Q: Which surface does this 84-residue minibinder cover on its target, a thioesterase superfamily protein from Sphingomonadales?

Target: MKDFSLPLTATAESIDELGHVNNAVWVQWIQQVATGHWDAVAPESHKQAYIWVVVRHEIDYLRALGPGETVIARTWVADKPQGARFDRFMEFTGQDGKVHVRARTVWALLDKASGRPLRVTDAIVAPFAE

Starting binder: SDSRRLRLVLLKRELLQEAFLDFLENYSKKNLGGGERHRIVVDYFDVDDDDDDDDARIKFFLVIYVRNDDGREIEVEQRVQFSD

Folding the sequences together gives this model.
Amino acid sequence: MKDFSLPLTATAESIDELGHVNNAVWVQWIQQVATGHWDAVAPESHKQAYIWVVVRHEIDYLRALGPGETVIARTWVADKPQGARFDRFMEFTGQDGKVHVRARTVWALLDKASGRPLRVTDAIVAPFAE
Amino acid sequence: SDSRRLRLVLLKRELLQEAFLDFLENYSKKNLGGGERHRIVVDYFDVDDDDDDDDARIKFFLVIYVRNDDGREIEVEQRVQFSD
């Protein structure tokens, strides 16, 4: 599944004193959407063998989101990983088609049994490209 | 199943993530609640995967960059390192 999408709605808990979704909530949503994509496409054998940890975020906060407002998160991965690292891209689009947040997240692949970094193989990439 | 190495990596990553989320919350309070366009970049740790032996290493650090991109730039670079 090359593209994964998830609707997200700002609850009152997500809203700061200035009436908008807090910057930290966007990071939590980035994690939720990325986990959702992995959970949806990865074989059970991969879920048992591997864990992904975030090593870097690059987040563009482009438009504020108000209470009760909904965005569609869209995420995809890069064509090729680099060693143990794999880039993920994400866009959160409002009902009017405008992008609220755009992100690049770099993930590192770890062996669940040993905790050591592992090279991201073609077999690991394949479920994200189908 | 569980390895001590994995538990330590995850614990340190959680601590760094908490520090980053705390920064974001405080940054929003000081800088208008996130209504303005801005860019935040954070590095949590580095993974050395150039080595074919069992000495692959994970370095833990937190470096945060903030950049406003609206024609009036305040570029704030904040570095916080958690050394092992």

A: It covers an exposed strand edge, roughly target Val53 to Tyr61, along with a neighboring helix and the loop around target Pro117. The structures and binding effects are all computed, and only experiments could confirm them.

Q: The first variant has glutamine in place of both binder Arg13 and Gly35, which graze target Val54 and Ala64 respectively. What does that do to the interaction?

A: Nothing notable; the predicted interaction holds. Gln13 meets target Val53 and hydrogen-bonds to the Val54 backbone, and Gln35 rests against target Ala64. A hydrogen bond lost at target Arg116 may offset these gains.

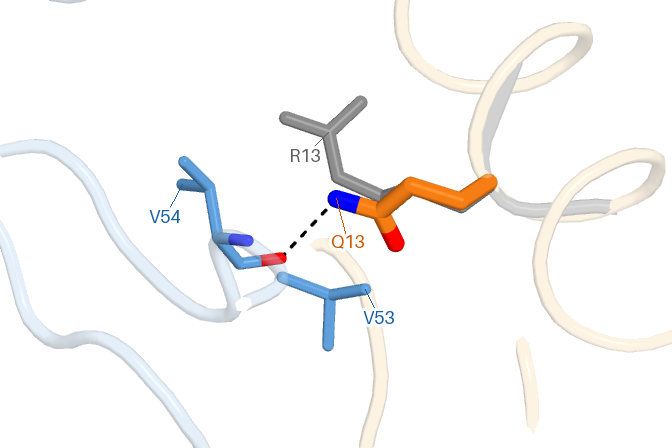
Glutamine (orange) in place of binder Arg13 (gray), with target Val53 and Val54 in blue. In every panel, a dashed line is a polar contact in that particular model; the description keeps to bonds found in a majority of the models.

Q: Binder Asp49 hydrogen-bonds to the backbone of target Ala84, and binder Ala56 skims target Arg116 and Pro117. True or false: valine in place of Asp49 and tryptophan in place of Ala56 would favor binding.

A: False; modelled binding is about the same. Both new side chains reach target Pro117, but the hydrogen bond goes and binder Arg5 loses its contacts with that loop, perhaps an even trade.

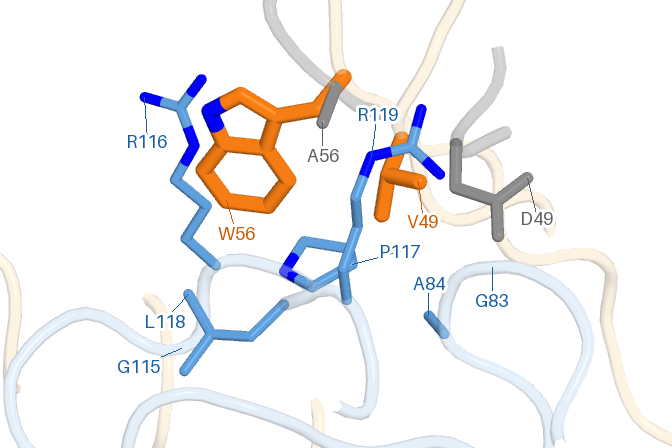
Valine and tryptophan in place of binder Asp49 and Ala56, near target Ala84, Arg116 and Pro117.

Q: Binder Arg39 forms salt bridges with target Glu58 and Asp60, as binder Asp46 does with target Arg85. What would you expect from glutamine in place of Arg39 and phenylalanine in place of Asp46?

A: Probably no change in predicted strength. Gln39 hydrogen-bonds to target Asp60, while Phe46 finds no lasting partner. These salt bridges may be worth little, as is common where water competes for the charges.

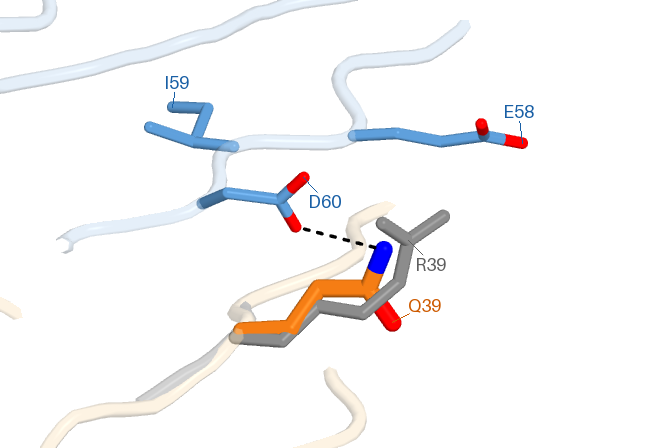
Glutamine in place of binder Arg39, beside target Glu58 and Asp60.

Q: Binder Phe20 lies against target Val27 and His57, and binder Arg37 against target Leu62. Is binding better with isoleucine in place of Phe20 and glutamine in place of Arg37?

A: No, it is predicted to be worse. Gln37 keeps target Leu62 and adds a hydrogen bond to its backbone, but Ile20 loses both of the ring's partners. The shorter reach at position 20 is the likelier cause, though binder Asp49 also leaves target Ala84.

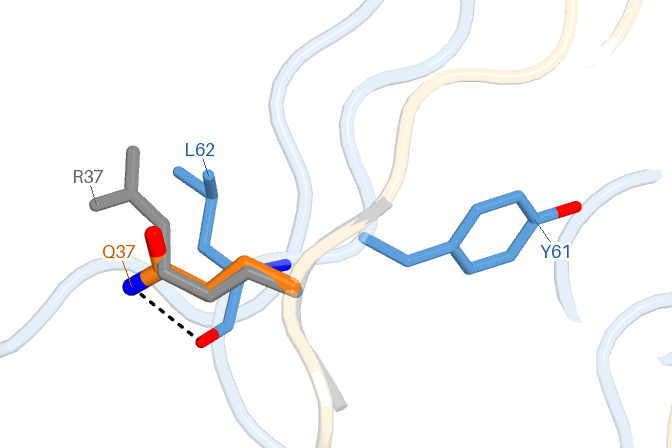
Glutamine in place of binder Arg37, beside target Tyr61 and Leu62.

Q: Binder Phe45 touches target Val53 and Val55, and binder Val47 touches target Ala108 and Pro117. Say what tryptophan in place of Phe45 and aspartate in place of Val47 do to the interaction.

A: The computed interaction hardly changes. Trp45 spans target Val55 and Ala108. Asp47 pairs with target Arg85 while binder Asp46 loses that pairing, so the salt bridge seems merely to move.

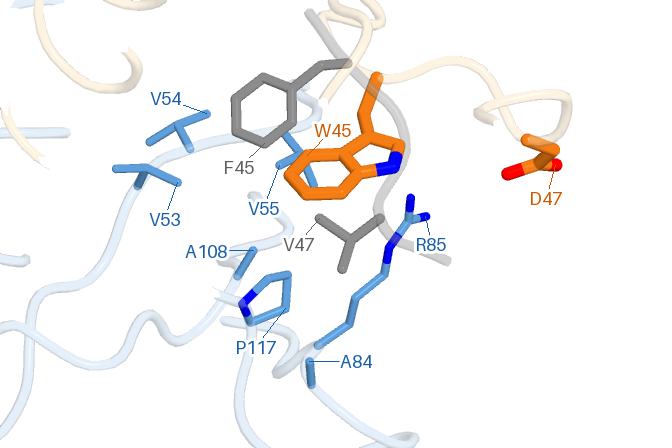
Tryptophan and aspartate in place of binder Phe45 and Val47, among target Val55, Arg85, Ala108 and Pro117.

Q: Binder Arg37 leans on target Leu62, and binder Asp43 forms a salt bridge with target Arg56. True or false: asparagine in place of Arg37 and valine in place of Asp43 would favor binding.

A: False; predicted binding is unaffected. Asn37 only brushes target Tyr61 and Leu62, and Val43 sits against target Arg56 without pairing charges. Neither original side chain appears essential.

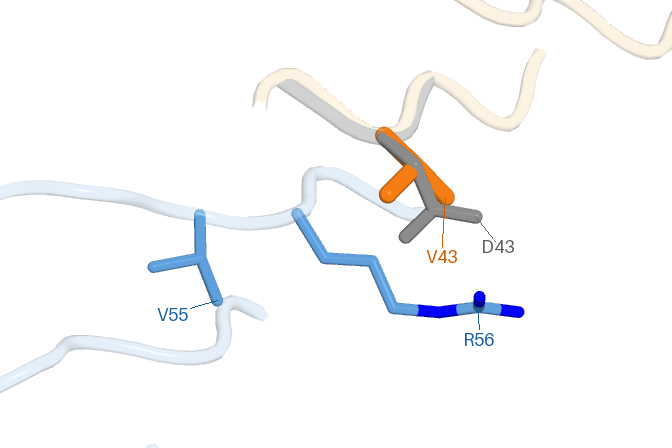
Valine in place of binder Asp43, beside target Val55 and Arg56.

Q: Binder Ser28 lightly touches the target around Asn23, while binder Ile40 contacts target Tyr61 and pairs backbones with Ile59. What should proline in place of Ser28 and valine in place of Ile40 do?

A: Probably nothing, by the predictions. Pro28 makes no consistent contact, and Val40 keeps both of isoleucine's interactions, suggesting that a smaller branched residue suffices.

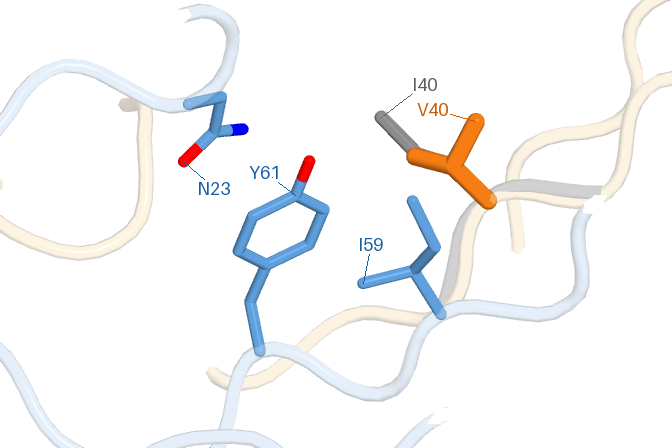
Valine in place of binder Ile40, with target Asn23, Ile59 and Tyr61.

Q: Is binding better with asparagine in place of binder Asp43, the charge partner of target Arg56, and leucine in place of binder Phe45, which covers target Val53 and Val55?

A: Better, yes, in the prediction, and this variant becomes the parent sequence. Asn43 hydrogen-bonds to target Arg56, and Leu45 keeps target Val55. Farther off, binder Ser28 and Lys29 gain contacts with target Asn23 and Glu17. Leucine may let the binder settle more comfortably, but neither replacement is tested alone.

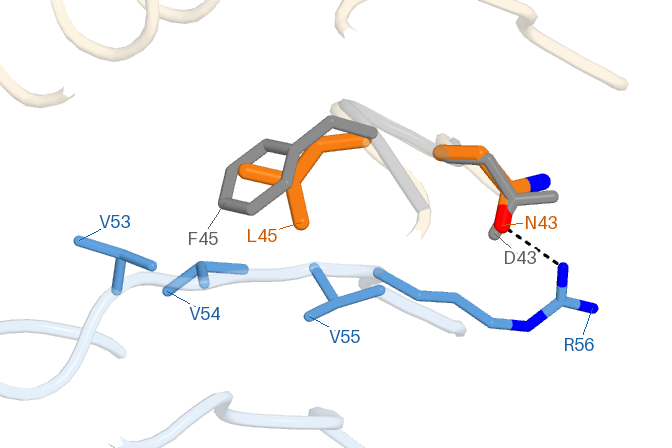
Leucine and asparagine in place of binder Phe45 and Asp43, along target Val53 to Arg56.

Q: Binder Ser3 hydrogen-bonds to the backbone of target Ala113 and Ser114, and binder Asn43 to target Arg56. What do histidine in place of Ser3 and valine in place of Asn43 do to the interaction?

A: It is predicted to hold. His3 just reaches target Ala113, and Val43 contacts target Arg56 without a hydrogen bond. This hints that Leu45 matters more than Asn43 to the preceding gain.

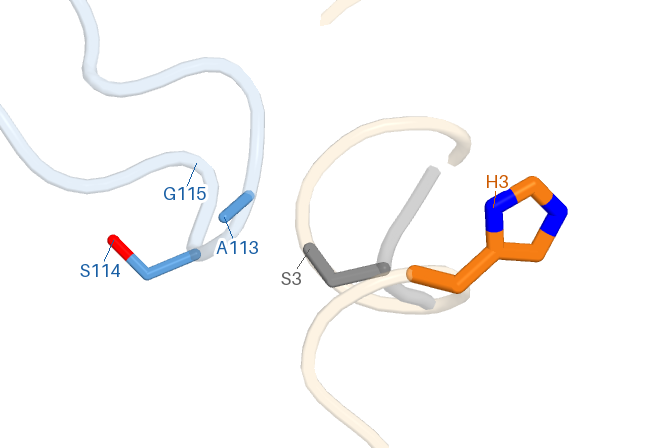
Histidine in place of binder Ser3, near target Ala113 and Ser114.

Q: Binder Gln17 hydrogen-bonds to target Gln31, and binder Glu36 grazes target Tyr61. True or false: histidine in place of Gln17 and lysine in place of Glu36 would favor binding.

A: False; computed binding stays level. His17 loses the hydrogen bond, and Lys36 remains at the fringe of the interface, which may be why reversing its charge matters little.

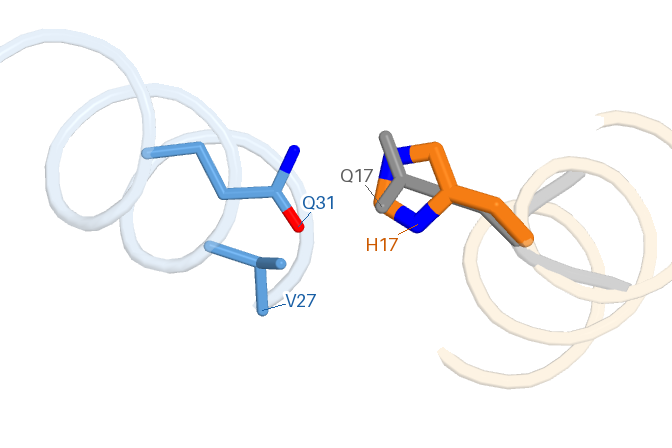
Histidine in place of binder Gln17, near target Val27 and Gln31.

Q: Binder Gly35 skims target His20 and Ala64, and binder Arg39 bridges target Glu58 and Asp60. What would you expect from histidine in place of each?

A: Probably no change in modelled affinity. His35 has no stable partner, and His39 hydrogen-bonds to target Asp60. As with glutamine, a polar group seems enough at position 39.

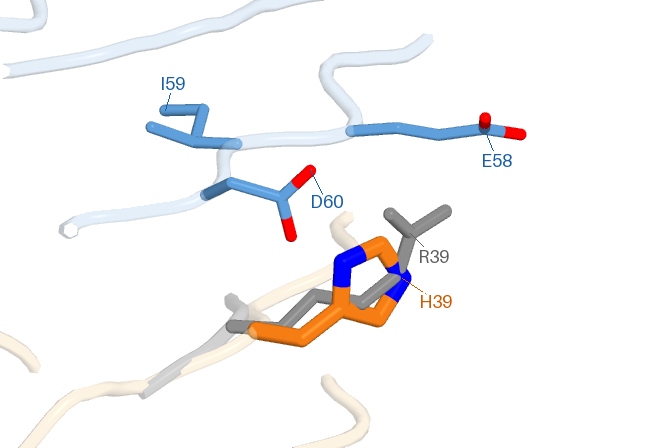
Histidine in place of binder Arg39, beside target Glu58 and Asp60.

Q: Binder Glu36 brushes target Tyr61, while binder Val42 meets target His57 through both backbone and side chain. Is binding better with glutamine in place of Glu36 and phenylalanine in place of Val42?

A: No, predicted binding is worse. Phe42 keeps valine's contacts, but binder Tyr44 loses side-chain contact with target Val55, and binder Arg39 its bridge to target Glu58. Since Gln36 stays peripheral and lysine is tolerated there, the bulky ring probably disturbs the strand's fit.

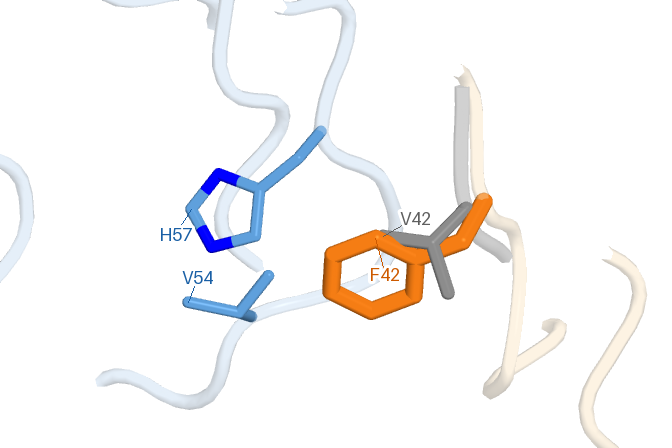
Phenylalanine in place of binder Val42, with target Val54 and His57.

Q: Binder Asp2 has no regular target partner, whereas binder His38 hydrogen-bonds to target Asn23, lies against Tyr61 and pairs with its backbone. Say what methionine in place of Asp2 and asparagine in place of His38 do.

A: Nothing notable to the predicted interaction. Met2 grazes target Lys112, and Asn38 retains only the backbone pairing, which may be the part that counts.

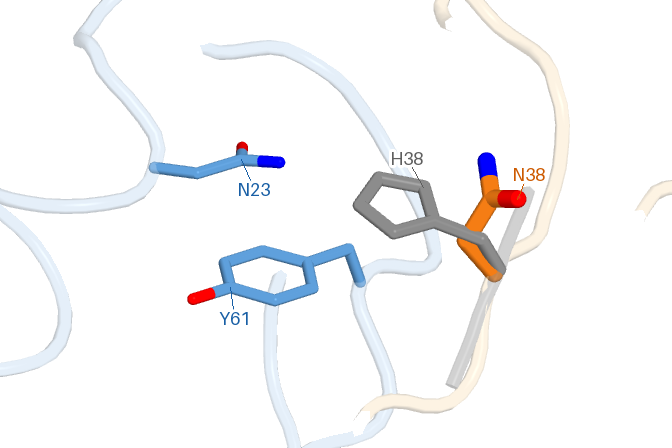
Asparagine in place of binder His38, with target Asn23 and Tyr61.

Q: Binder Arg5 lies along target Ser114 to Arg116, close to a like charge, and binder Ile40 contacts target Ile59 and Tyr61. True or false: lysine in place of Arg5 and alanine in place of Ile40 would favor binding.

A: False; expected binding is much the same. Lys5 largely withdraws, and Ala40 keeps only the backbone pairing with target Ile59. Either the lost packing is minor or reduced repulsion compensates.

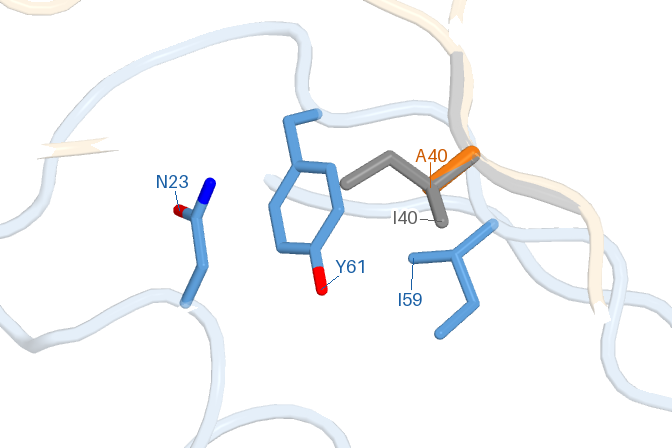
Alanine in place of binder Ile40, with target Asn23, Ile59 and Tyr61.

Q: Binder Tyr44 nestles among target Val54, Val55 and His57, and binder Val47 touches target Pro117. What would you expect from phenylalanine in place of Tyr44 and isoleucine in place of Val47?

A: Probably stronger binding, by the predictions, and both are carried into the parent sequence. Phe44 keeps tyrosine's contacts, including backbone pairing with target Val55. Ile47 stays on target Pro117, and its backbone hydrogen-bonds to target Arg85. Shedding a hydroxyl and adding a carbon may suit these largely nonpolar patches, though their contributions cannot be separated.

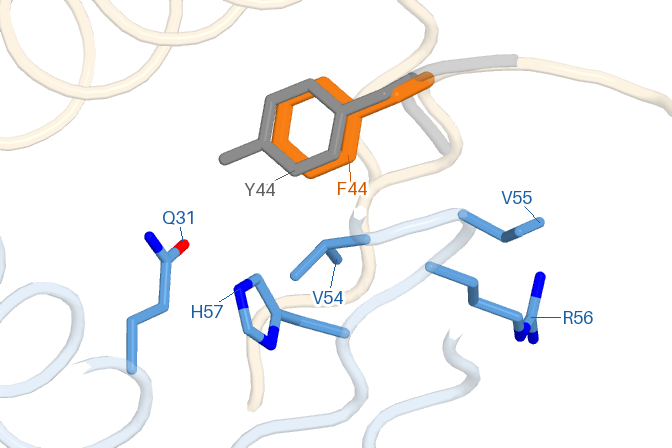
Phenylalanine in place of binder Tyr44, among target Val54, Val55 and His57.

Q: Binder Phe20 rests on target Val27, and binder Arg37 on target Leu62. Is binding better with valine in place of Phe20 and aspartate in place of Arg37?

A: No, it is predicted to be far worse. Val20 loses its hold on the target, Asp37 pairs backbones with target Tyr61, and binder Val42 loses side-chain contact with target His57. Removing the ring again looks costly, although the charge reversal could contribute.

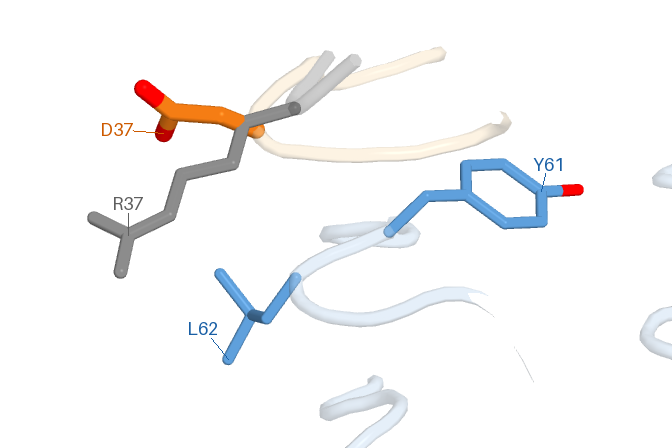
Aspartate in place of binder Arg37, beside target Tyr61 and Leu62.

Q: Which design comes out best overall?

A: The one carrying Asn43, Phe44, Leu45 and Ile47. It is predicted to bind far better than the start, with a confidently modelled interface.

Its sequence: SDSRRLRLVLLKRELLQEAFLDFLENYSKKNLGGGERHRIVVNFLDIDDDDDDDDARIKFFLVIYVRNDDGREIEVEQRVQFSD

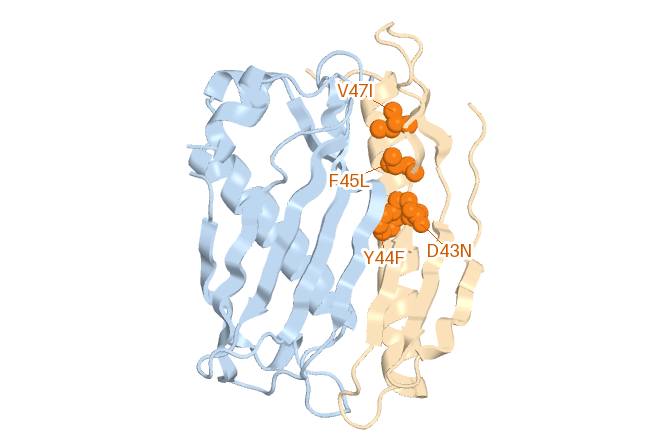
The final complex, with the target pale blue, the binder pale orange and the replaced side chains as orange spheres.

Q: What does this target want from a binder?

A: The predictions favor a strand that pairs with the target's edge, joining the backbones of binder positions 38, 40, 42 and 44 to target Tyr61, Ile59, His57 and Val55. Smaller side chains are tolerated at 38 and 40, and salt bridges from 39, 43 and 46 seem dispensable.

They also favor well-fitted nonpolar side chains on the binder: Phe20 against target Val27, compact Val42 and aromatic Phe44 beside target His57, Leu45 on target Val55, and Ile47 on target Pro117. Extra bulk from tryptophan brings no evident gain. The changes to avoid are shrinking binder position 20 and putting a large ring at 42, with caution about aspartate at 37. Because the replacements all come in pairs, each single-position preference remains an inference.